# Side-chain changes in a minibinder against a Xanthomonas DUF4369 protein

The target was a DUF4369 domain-containing protein from Xanthomonas.

Target sequence: MRGSLSLQRLLPLALLALACGAGAAPPTPGVYLADGGDRLDVARDADGLGFSLDVTGANGHTCALDGTLQGELGFTRAHDDDPASLCRTRLHAEGDAIRVEALTPDSCRDYCGARAWFEGDYRRAAPACVPEAAEATRARFLRQYQAKDYANAERTLAALLDGCGKTLFWLDAAQVRTDLALTQYHLGDRAGCLRTLAPVLERAGSGAEDVRNSLPPSDADGFLPIARAAWHNAALCKAPPR

Starting minibinder: MDLKDRFELLALQVRRFLERYTAKPGLSARSRYLLKSFIKEFKNFEESWGTGPSKRALERFNRSFERMKRLLERFL

Backbone model:
Amino acid sequence: MRGSLSLQRLLPLALLALACGAGAAPPTPGVYLADGGDRLDVARDADGLGFSLDVTGANGHTCALDGTLQGELGFTRAHDDDPASLCRTRLHAEGDAIRVEALTPDSCRDYCGARAWFEGDYRRAAPACVPEAAEATRARFLRQYQAKDYANAERTLAALLDGCGKTLFWLDAAQVRTDLALTQYHLGDRAGCLRTLAPVLERAGSGAEDVRNSLPPSDADGFLPIARAAWHNAALCKAPPR
Amino acid sequence: MDLKDRFELLALQVRRFLERYTAKPGLSARSRYLLKSFIKEFKNFEESWGTGPSKRALERFNRSFERMKRLLERFL
């Protein structure tokens, strides 16, 4: 009588224990992106499974760290021969996402500028949204645009923006919108041009002073050329048709 | 290698890195943004070194340079 009841109870406990232990499986190799384009790579090399994190924060501040994975636990290389500089992380895989946590946040700060931080959710990138693929797509757009193939140029950038816009770095997303809007202008789609520009124009305000007053210095410097193009393109798309 | 020699070597390596990438066409907006910010950081580091050499400042800047190399070289 005890054996049958014990086996049934052991089976649920064993399945629960396996689910708890097995649910902490190591991340699989791939490129993972946070919203805004922060990047986690998981790759196997000669030393086993490893990770790297590349983060761009405000005002040109960055994080960059890499190390080895043992299960979901990440270990950076100590810098300056100081063991206390070891940054320990957790990379918890769940579905196609990895949650990254700093287990030793004080030492992990040494891998970052003051205005950058790497904790968050990183989702496996669709193949087209891997940053190298996104850059190749923008290069294809430029060739199409320079050949005055505006119909294909529009389709190329619209697909990139629709599929990958959340994971583009914000300056690149703004540049893509500004280029797409100019392409839409050439196609006679002035309403589309203005819709595409709207988020860029909202950030830009009415002039360079607004940009400089609303952003850290390096961010304003990076955005101003894009804002100037956006104001120019908006004027084109608002003008009466010829 | 003494502290001054370490500074001079690092500054040479930074200048060679910058020469490679400031003239490169087709950089993304993110890459141009990071490169401009890093150039300002390097100039500030050189100025601070001239008024007060510091091993800690050298090491901190070297880590910033290694981060910048990783972030930019991935797209080259």

All structures and binding effects described here came from prediction, not measurement.

## Around target Gly60

The first candidate carried Ser37→Met in binder helix 2, where serine had grazed target Asn59, Gly60 and Ser218. It was predicted to engage the target far less strongly than the parent, the best design so far. Methionine rested against Ser218, but binder Tyr33 lost hydrogen bonds to the target backbone, suggesting crowding.

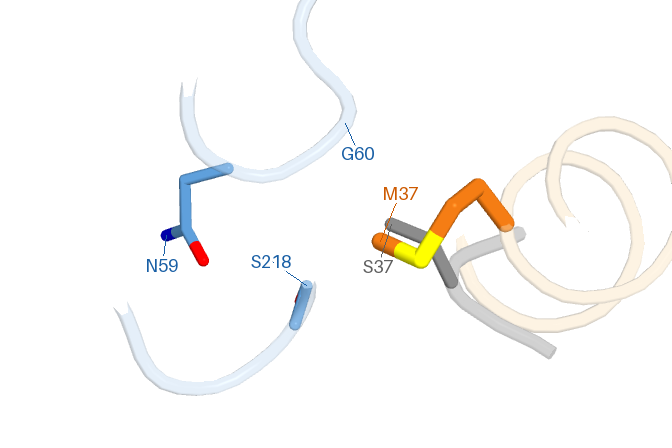
Ser37→Met near target Asn59, Gly60 and Ser218, with the old side chain gray, the new one orange and target residues blue. Each close-up shows one of several predicted models, with close polar atoms joined by dashes; a bond that most other predictions lack is treated as absent in the text.

Met68→Tyr replaced a helix 3 residue with no steady target contact. It left a stronger predicted binder, which became the parent. Tyrosine lay against target Thr62 and hydrogen-bonded to the Gly60 backbone, probably because its ring and hydroxyl supplied both reach and a polar tip.

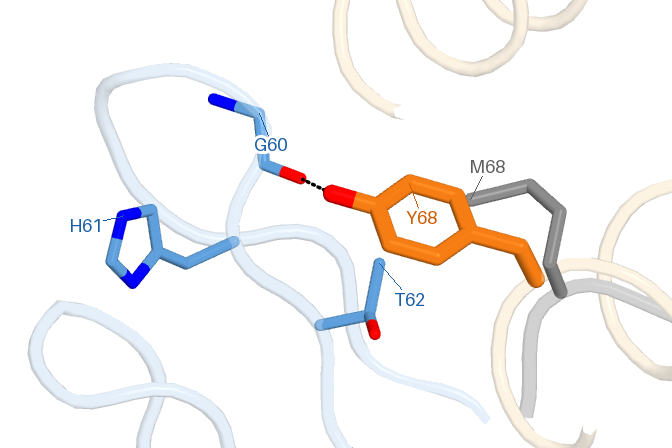
Met68→Tyr beside target Gly60, His61 and Thr62.

## The target's acidic strands and Asp172

In Ser28→Lys + Arg70→Ile, the loop serine had brushed target Glu135, Arg138 and Asp172, while the helix 3 arginine had formed salt bridges with target Asp54 and Asp66 and bonded to nearby backbone. Per the model, affinity probably fell sharply. No reliable pose emerged. Isoleucine cannot make those polar bonds, though either change could have been responsible.

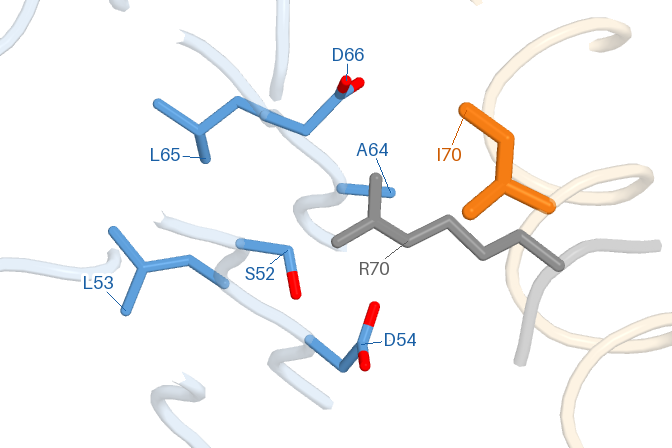
Arg70→Ile among target Ser52, Leu53, Asp54, Ala64, Leu65 and Asp66.

Ala29→Lys + Leu34→Tyr + Leu71→Gly altered an alanine against target Leu171 and Asp172, a leucine skimming Thr56, Gly60 and Thr62, and another resting on Asp54 and Thr62. Predicted engagement was far weaker than the parent's, without a dependable pose. Added bulk in helix 2 or glycine's destabilization of helix 3 might explain it.

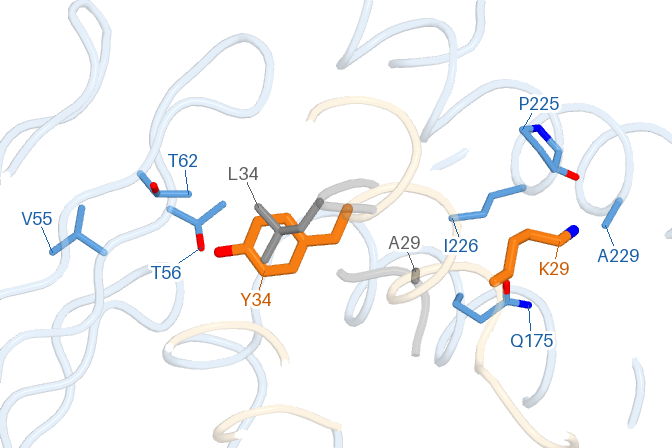
Leu34→Tyr and Ala29→Lys laid onto the parent's pose, near target Val55, Thr56, Thr62, Gln175, Pro225 and Ile226.

Arg70→His + Arg74→Lys + Phe75→Asp replaced the arginines pairing with target Asp41, Asp54 and Asp66, and a phenylalanine against Pro131, Glu132 and Glu135. This left an about equally good predicted binder, and the parent was retained. Binder His70 hydrogen-bonded to Asp54 and Lys74 kept its salt bridges, perhaps sufficient compensation even with Asp75 near the like-charged target Glu135.

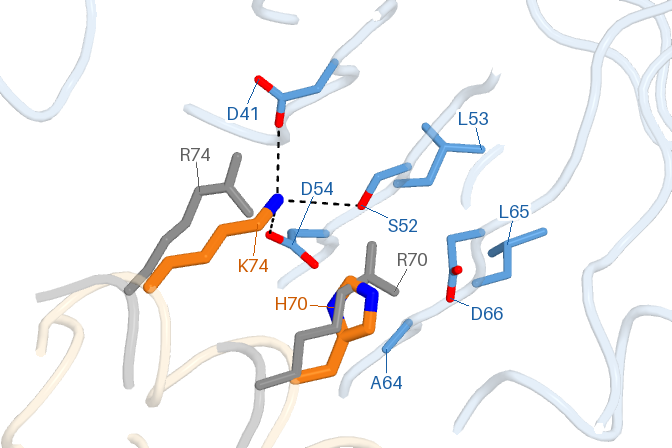
Arg70→His and Arg74→Lys facing target Asp41, Ser52, Asp54, Ala64 and Asp66.

## Target Thr56, Thr62 and their surroundings

Arg30→His changed a helix 2 residue that touched target Phe169 and hydrogen-bonded to Thr56 and, through its backbone, Asp172. The model indicated much lower affinity. Histidine instead met target Asn59 and Ser218, and helix 3 lost contacts too, suggesting that the binder had settled differently.

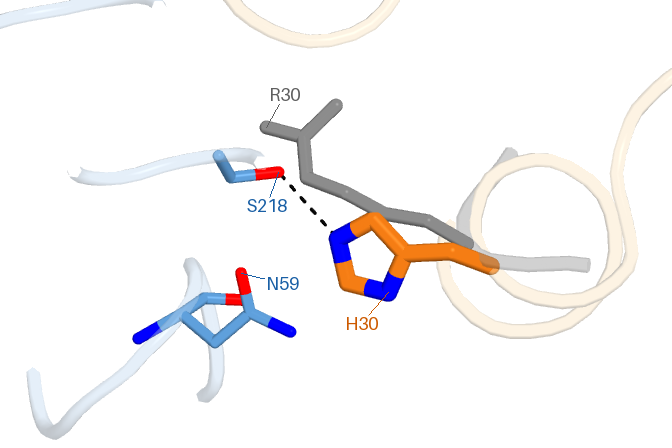
Arg30→His near target Asn59 and Ser218, with the old binder laid onto the new pose.

Arg67→Leu + Arg70→Lys + Arg74→His replaced the arginines facing the target's aspartates, along with binder Arg67, which hydrogen-bonded to target Thr62 and lay against Cys63, Ala64, Tyr111 and Cys112. The variant was predicted to engage far less strongly than the parent. Its placement was uncertain, plausibly because so much of helix 3's hydrogen bonding was altered at once.

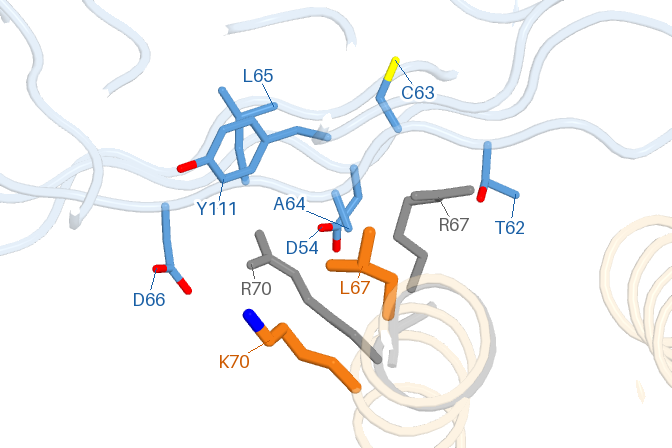
Arg67→Leu and Arg70→Lys laid onto the parent's pose, near target Asp54, Thr62, Ala64, Asp66 and Tyr111.

Arg67→Leu alone tested the arginine bonded to target Thr62. It left a much weaker predicted binder. Leucine touched target Asp54, Thr62 and Ala64, but neither hydrogen-bonded nor reached Tyr111 and Cys112. The site apparently needed arginine's length and polar end.

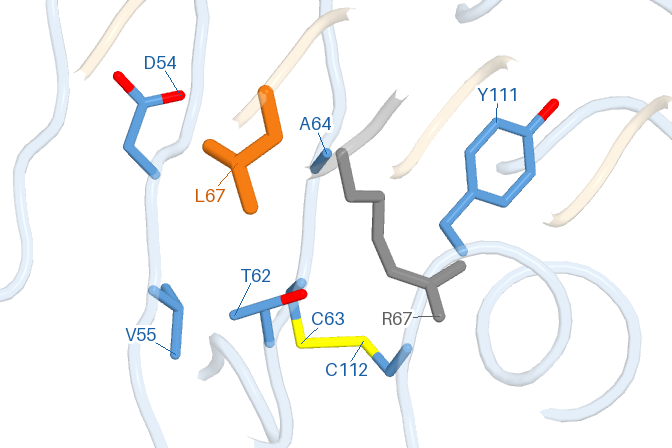
Arg67→Leu near target Asp54, Thr62, Ala64, Tyr111 and Cys112.

Arg30→His + Lys36→Ile changed both the arginine at target Thr56 and a helix 2 lysine that scarcely reached Asp221. Per the model, the pair probably boosted affinity, and this candidate became the parent. Isoleucine settled against target Ser218 and Asp221, histidine preserved the arginine's contacts, and binder Ser37 gained bonds to the Asn59 and Gly60 backbone. Since histidine alone had fared badly, Ile36 seemingly made the difference, perhaps by holding the helix in place.

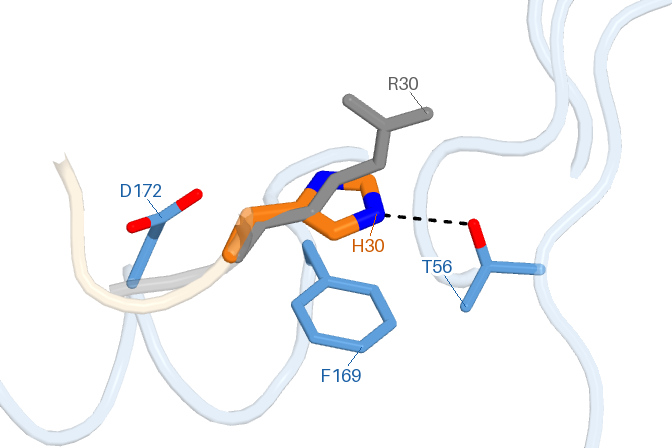
Arg30→His beside target Thr56, Phe169 and Asp172.

Tyr68→Val removed the ring spanning target Thr62 and the Gly60 backbone. Predicted engagement was weaker than the parent's. Valine made no lasting contact, presumably being too short and lacking a hydroxyl, and binder Ser37 also lost its bond to Gly60.

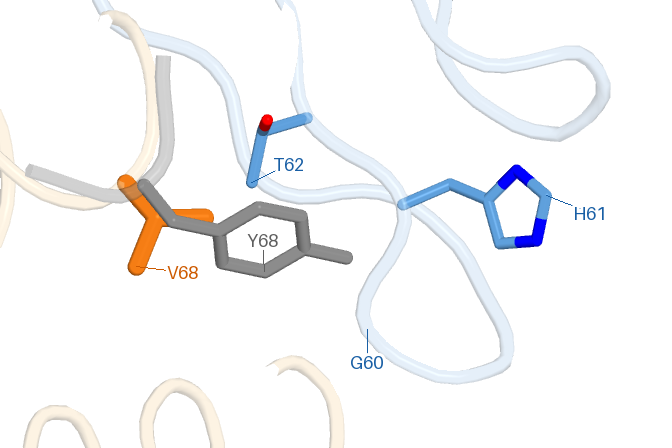
Tyr68→Val beside target Gly60, His61 and Thr62.

Arg63→Glu + Arg67→Ile replaced helix 3 arginines lying against target His79 and bonded to Thr62, respectively. They left a far weaker predicted binder. Glutamate found no stable partner, possibly repelled by target Asp80, and isoleucine retained only Ala64. Losing Arg67 may have sufficed, as with leucine.

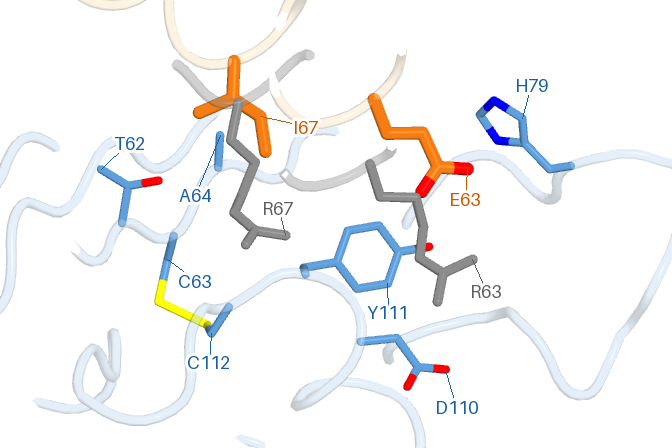
Arg67→Ile and Arg63→Glu near target Thr62, Ala64, His79, Asp110 and Tyr111.

## Target Ser218, Asp221 and the flanking contacts

Leu27→Lys + Lys40→Tyr + Leu71→Ile changed a loop residue without steady contacts, a helix 2 lysine salt-bridged to target Asp221, and the leucine on Asp54 and Thr62. The model indicated higher affinity, making this the parent. Tyrosine lay against target Ser218 and Asp221, hydrogen-bonding to the latter; isoleucine kept leucine's partners, and Lys27 remained free. Binder Leu34 also closed onto target Thr56 and Gly60. The ring's broader contact was a plausible contributor, but no change was isolated.

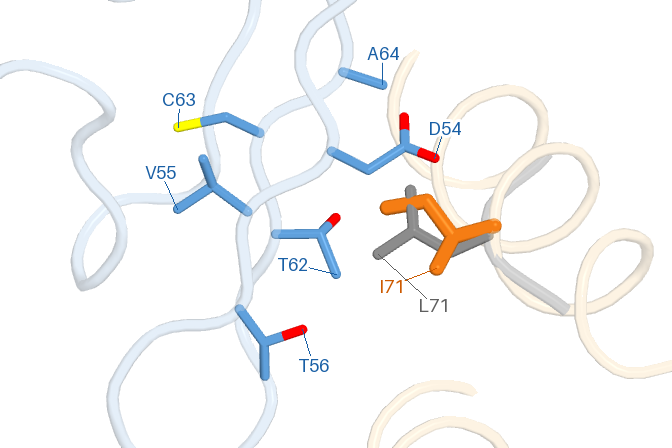
Leu71→Ile near target Asp54, Thr56, Thr62 and Ala64.

Tyr40→Trp + Glu59→Tyr + Tyr68→Gln replaced the tyrosines at target Asp221 and Gly60, and a helix 3 glutamate near the like-charged Asp80. The variant was predicted to engage far less strongly than the parent. Tryptophan bonded to Asp221 and binder Tyr59 to target Asp66, but glutamine made no steady contact. The pose shifted and binder Tyr33 lost backbone partners, which probably outweighed the new contacts.

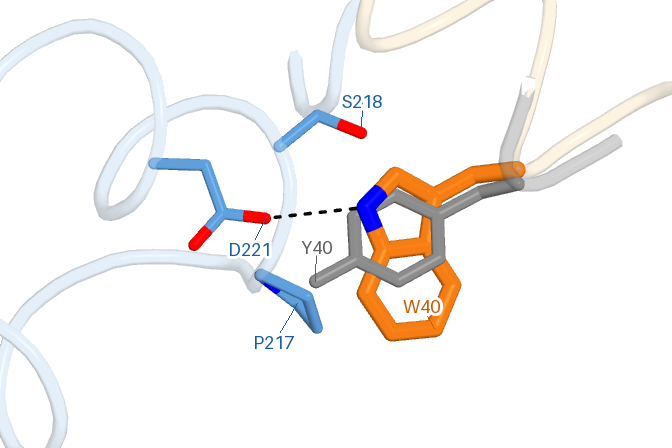
Tyr40→Trp beside target Pro217, Ser218 and Asp221.

His30→Arg + Phe38→Leu + Tyr40→Glu altered the histidine at target Thr56, a phenylalanine without steady target contact, and the tyrosine at Ser218 and Asp221. The result was a much weaker predicted binder. Arginine missed the Thr56 bond, and neither leucine nor glutamate engaged the target. Repulsion between glutamate and Asp221 was one possible cause.

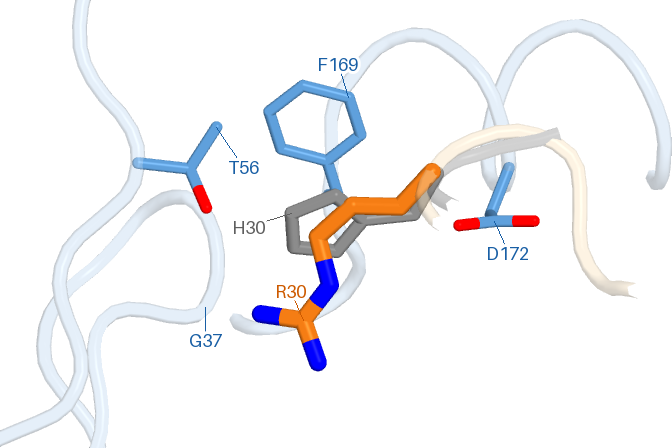
His30→Arg near target Gly37, Thr56, Phe169 and Asp172.

Ser28→Asn lengthened the loop residue that brushed target Glu135, Arg138 and Asp172. Per the model, it probably did not alter affinity, and the parent stood. Asparagine hydrogen-bonded to Glu135, but such a peripheral bond may gain little over bonding to water.

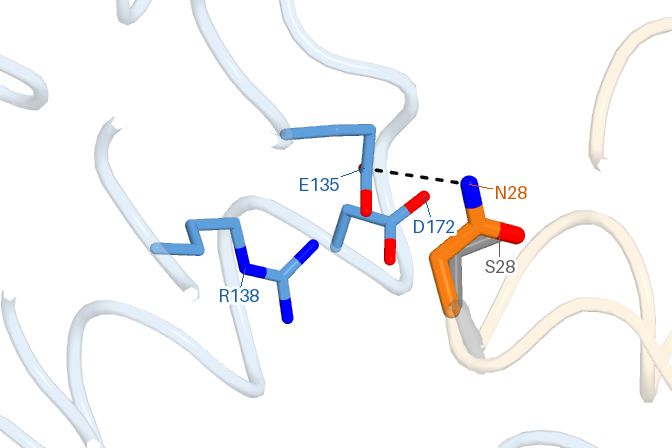
Ser28→Asn near target Glu135, Arg138 and Asp172.

## The target's Asn59–His61 backbone

Ser37→Gln + Arg74→Met replaced the serine bonded to the target's Asn59 and Gly60 backbone and the arginine paired with Asp41 and Asp54. Predicted engagement was weaker than the parent's. Glutamine reached target His61 and Ser218, while binder Tyr40 lost its bond to Asp221; methionine touched target Arg39 and Asp54 without salt bridges. Crowding, lost charge or both could have been responsible.

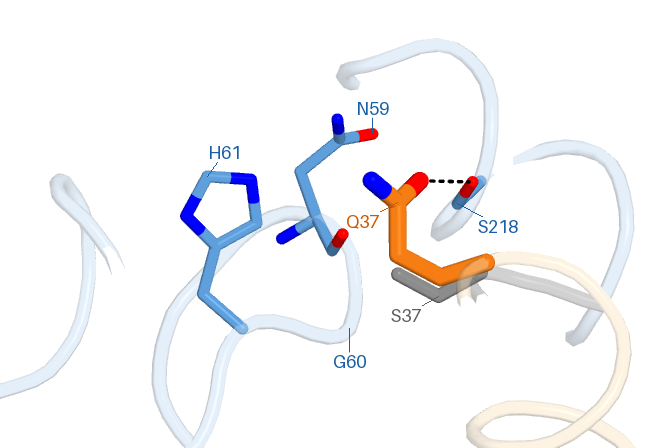
Ser37→Gln beside target Asn59, Gly60, His61 and Ser218.

Ser37→Ala removed the hydroxyl bonded to that same backbone. It left an about equally good predicted binder and was not carried forward. Alanine still rested on target Gly60, suggesting that small size mattered more than hydrogen bonding.

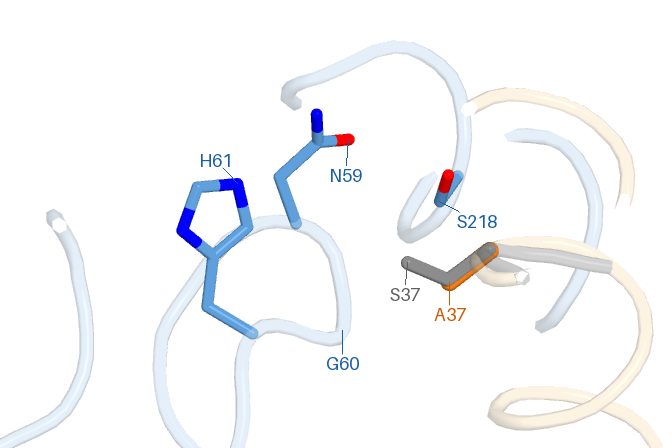
Ser37→Ala beside target Asn59, Gly60, His61 and Ser218.

## What the target favored

The best design carried Leu27→Lys + Arg30→His + Lys36→Ile + Lys40→Tyr + Met68→Tyr + Leu71→Ile. It was predicted to bind far better than the starting design, with a confidently modelled interface.

Final sequence: MDLKDRFELLALQVRRFLERYTAKPGKSAHSRYLLISFIYEFKNFEESWGTGPSKRALERFNRSFERYKRILERFL

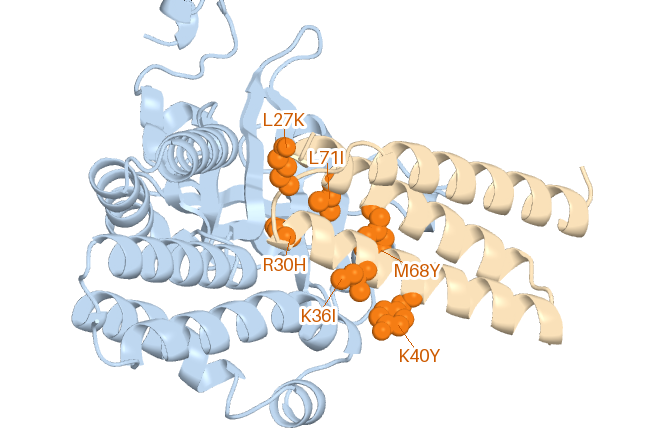
The final complex, with the target pale blue, the binder pale orange and side chains differing from the start as orange spheres.

On binder helix 2, the predictions favored a small residue, serine or alanine, at position 37. Tyr33, never varied, spanned the target's Thr56–Gly60 segment, Phe169, Leu171, Ser218 and Asp219. Ile36 and Tyr40 covered target Ser218 and Asp221, although each arrived with other changes, and binder His30 was favored only alongside Ile36.

On helix 3, they favored Arg67 and Tyr68, long side chains able to hydrogen-bond around target Gly60 and Thr62. Binder position 71 accommodated leucine or isoleucine, while positions 70 and 74 suited basic or hydrogen-bonding residues facing the target's aspartates. The predictions argued against bulk at binder position 37, aliphatic residues at 67 and 68 and, less certainly, acidic residues at 40 and 63 or nonpolar ones at 70 and 74.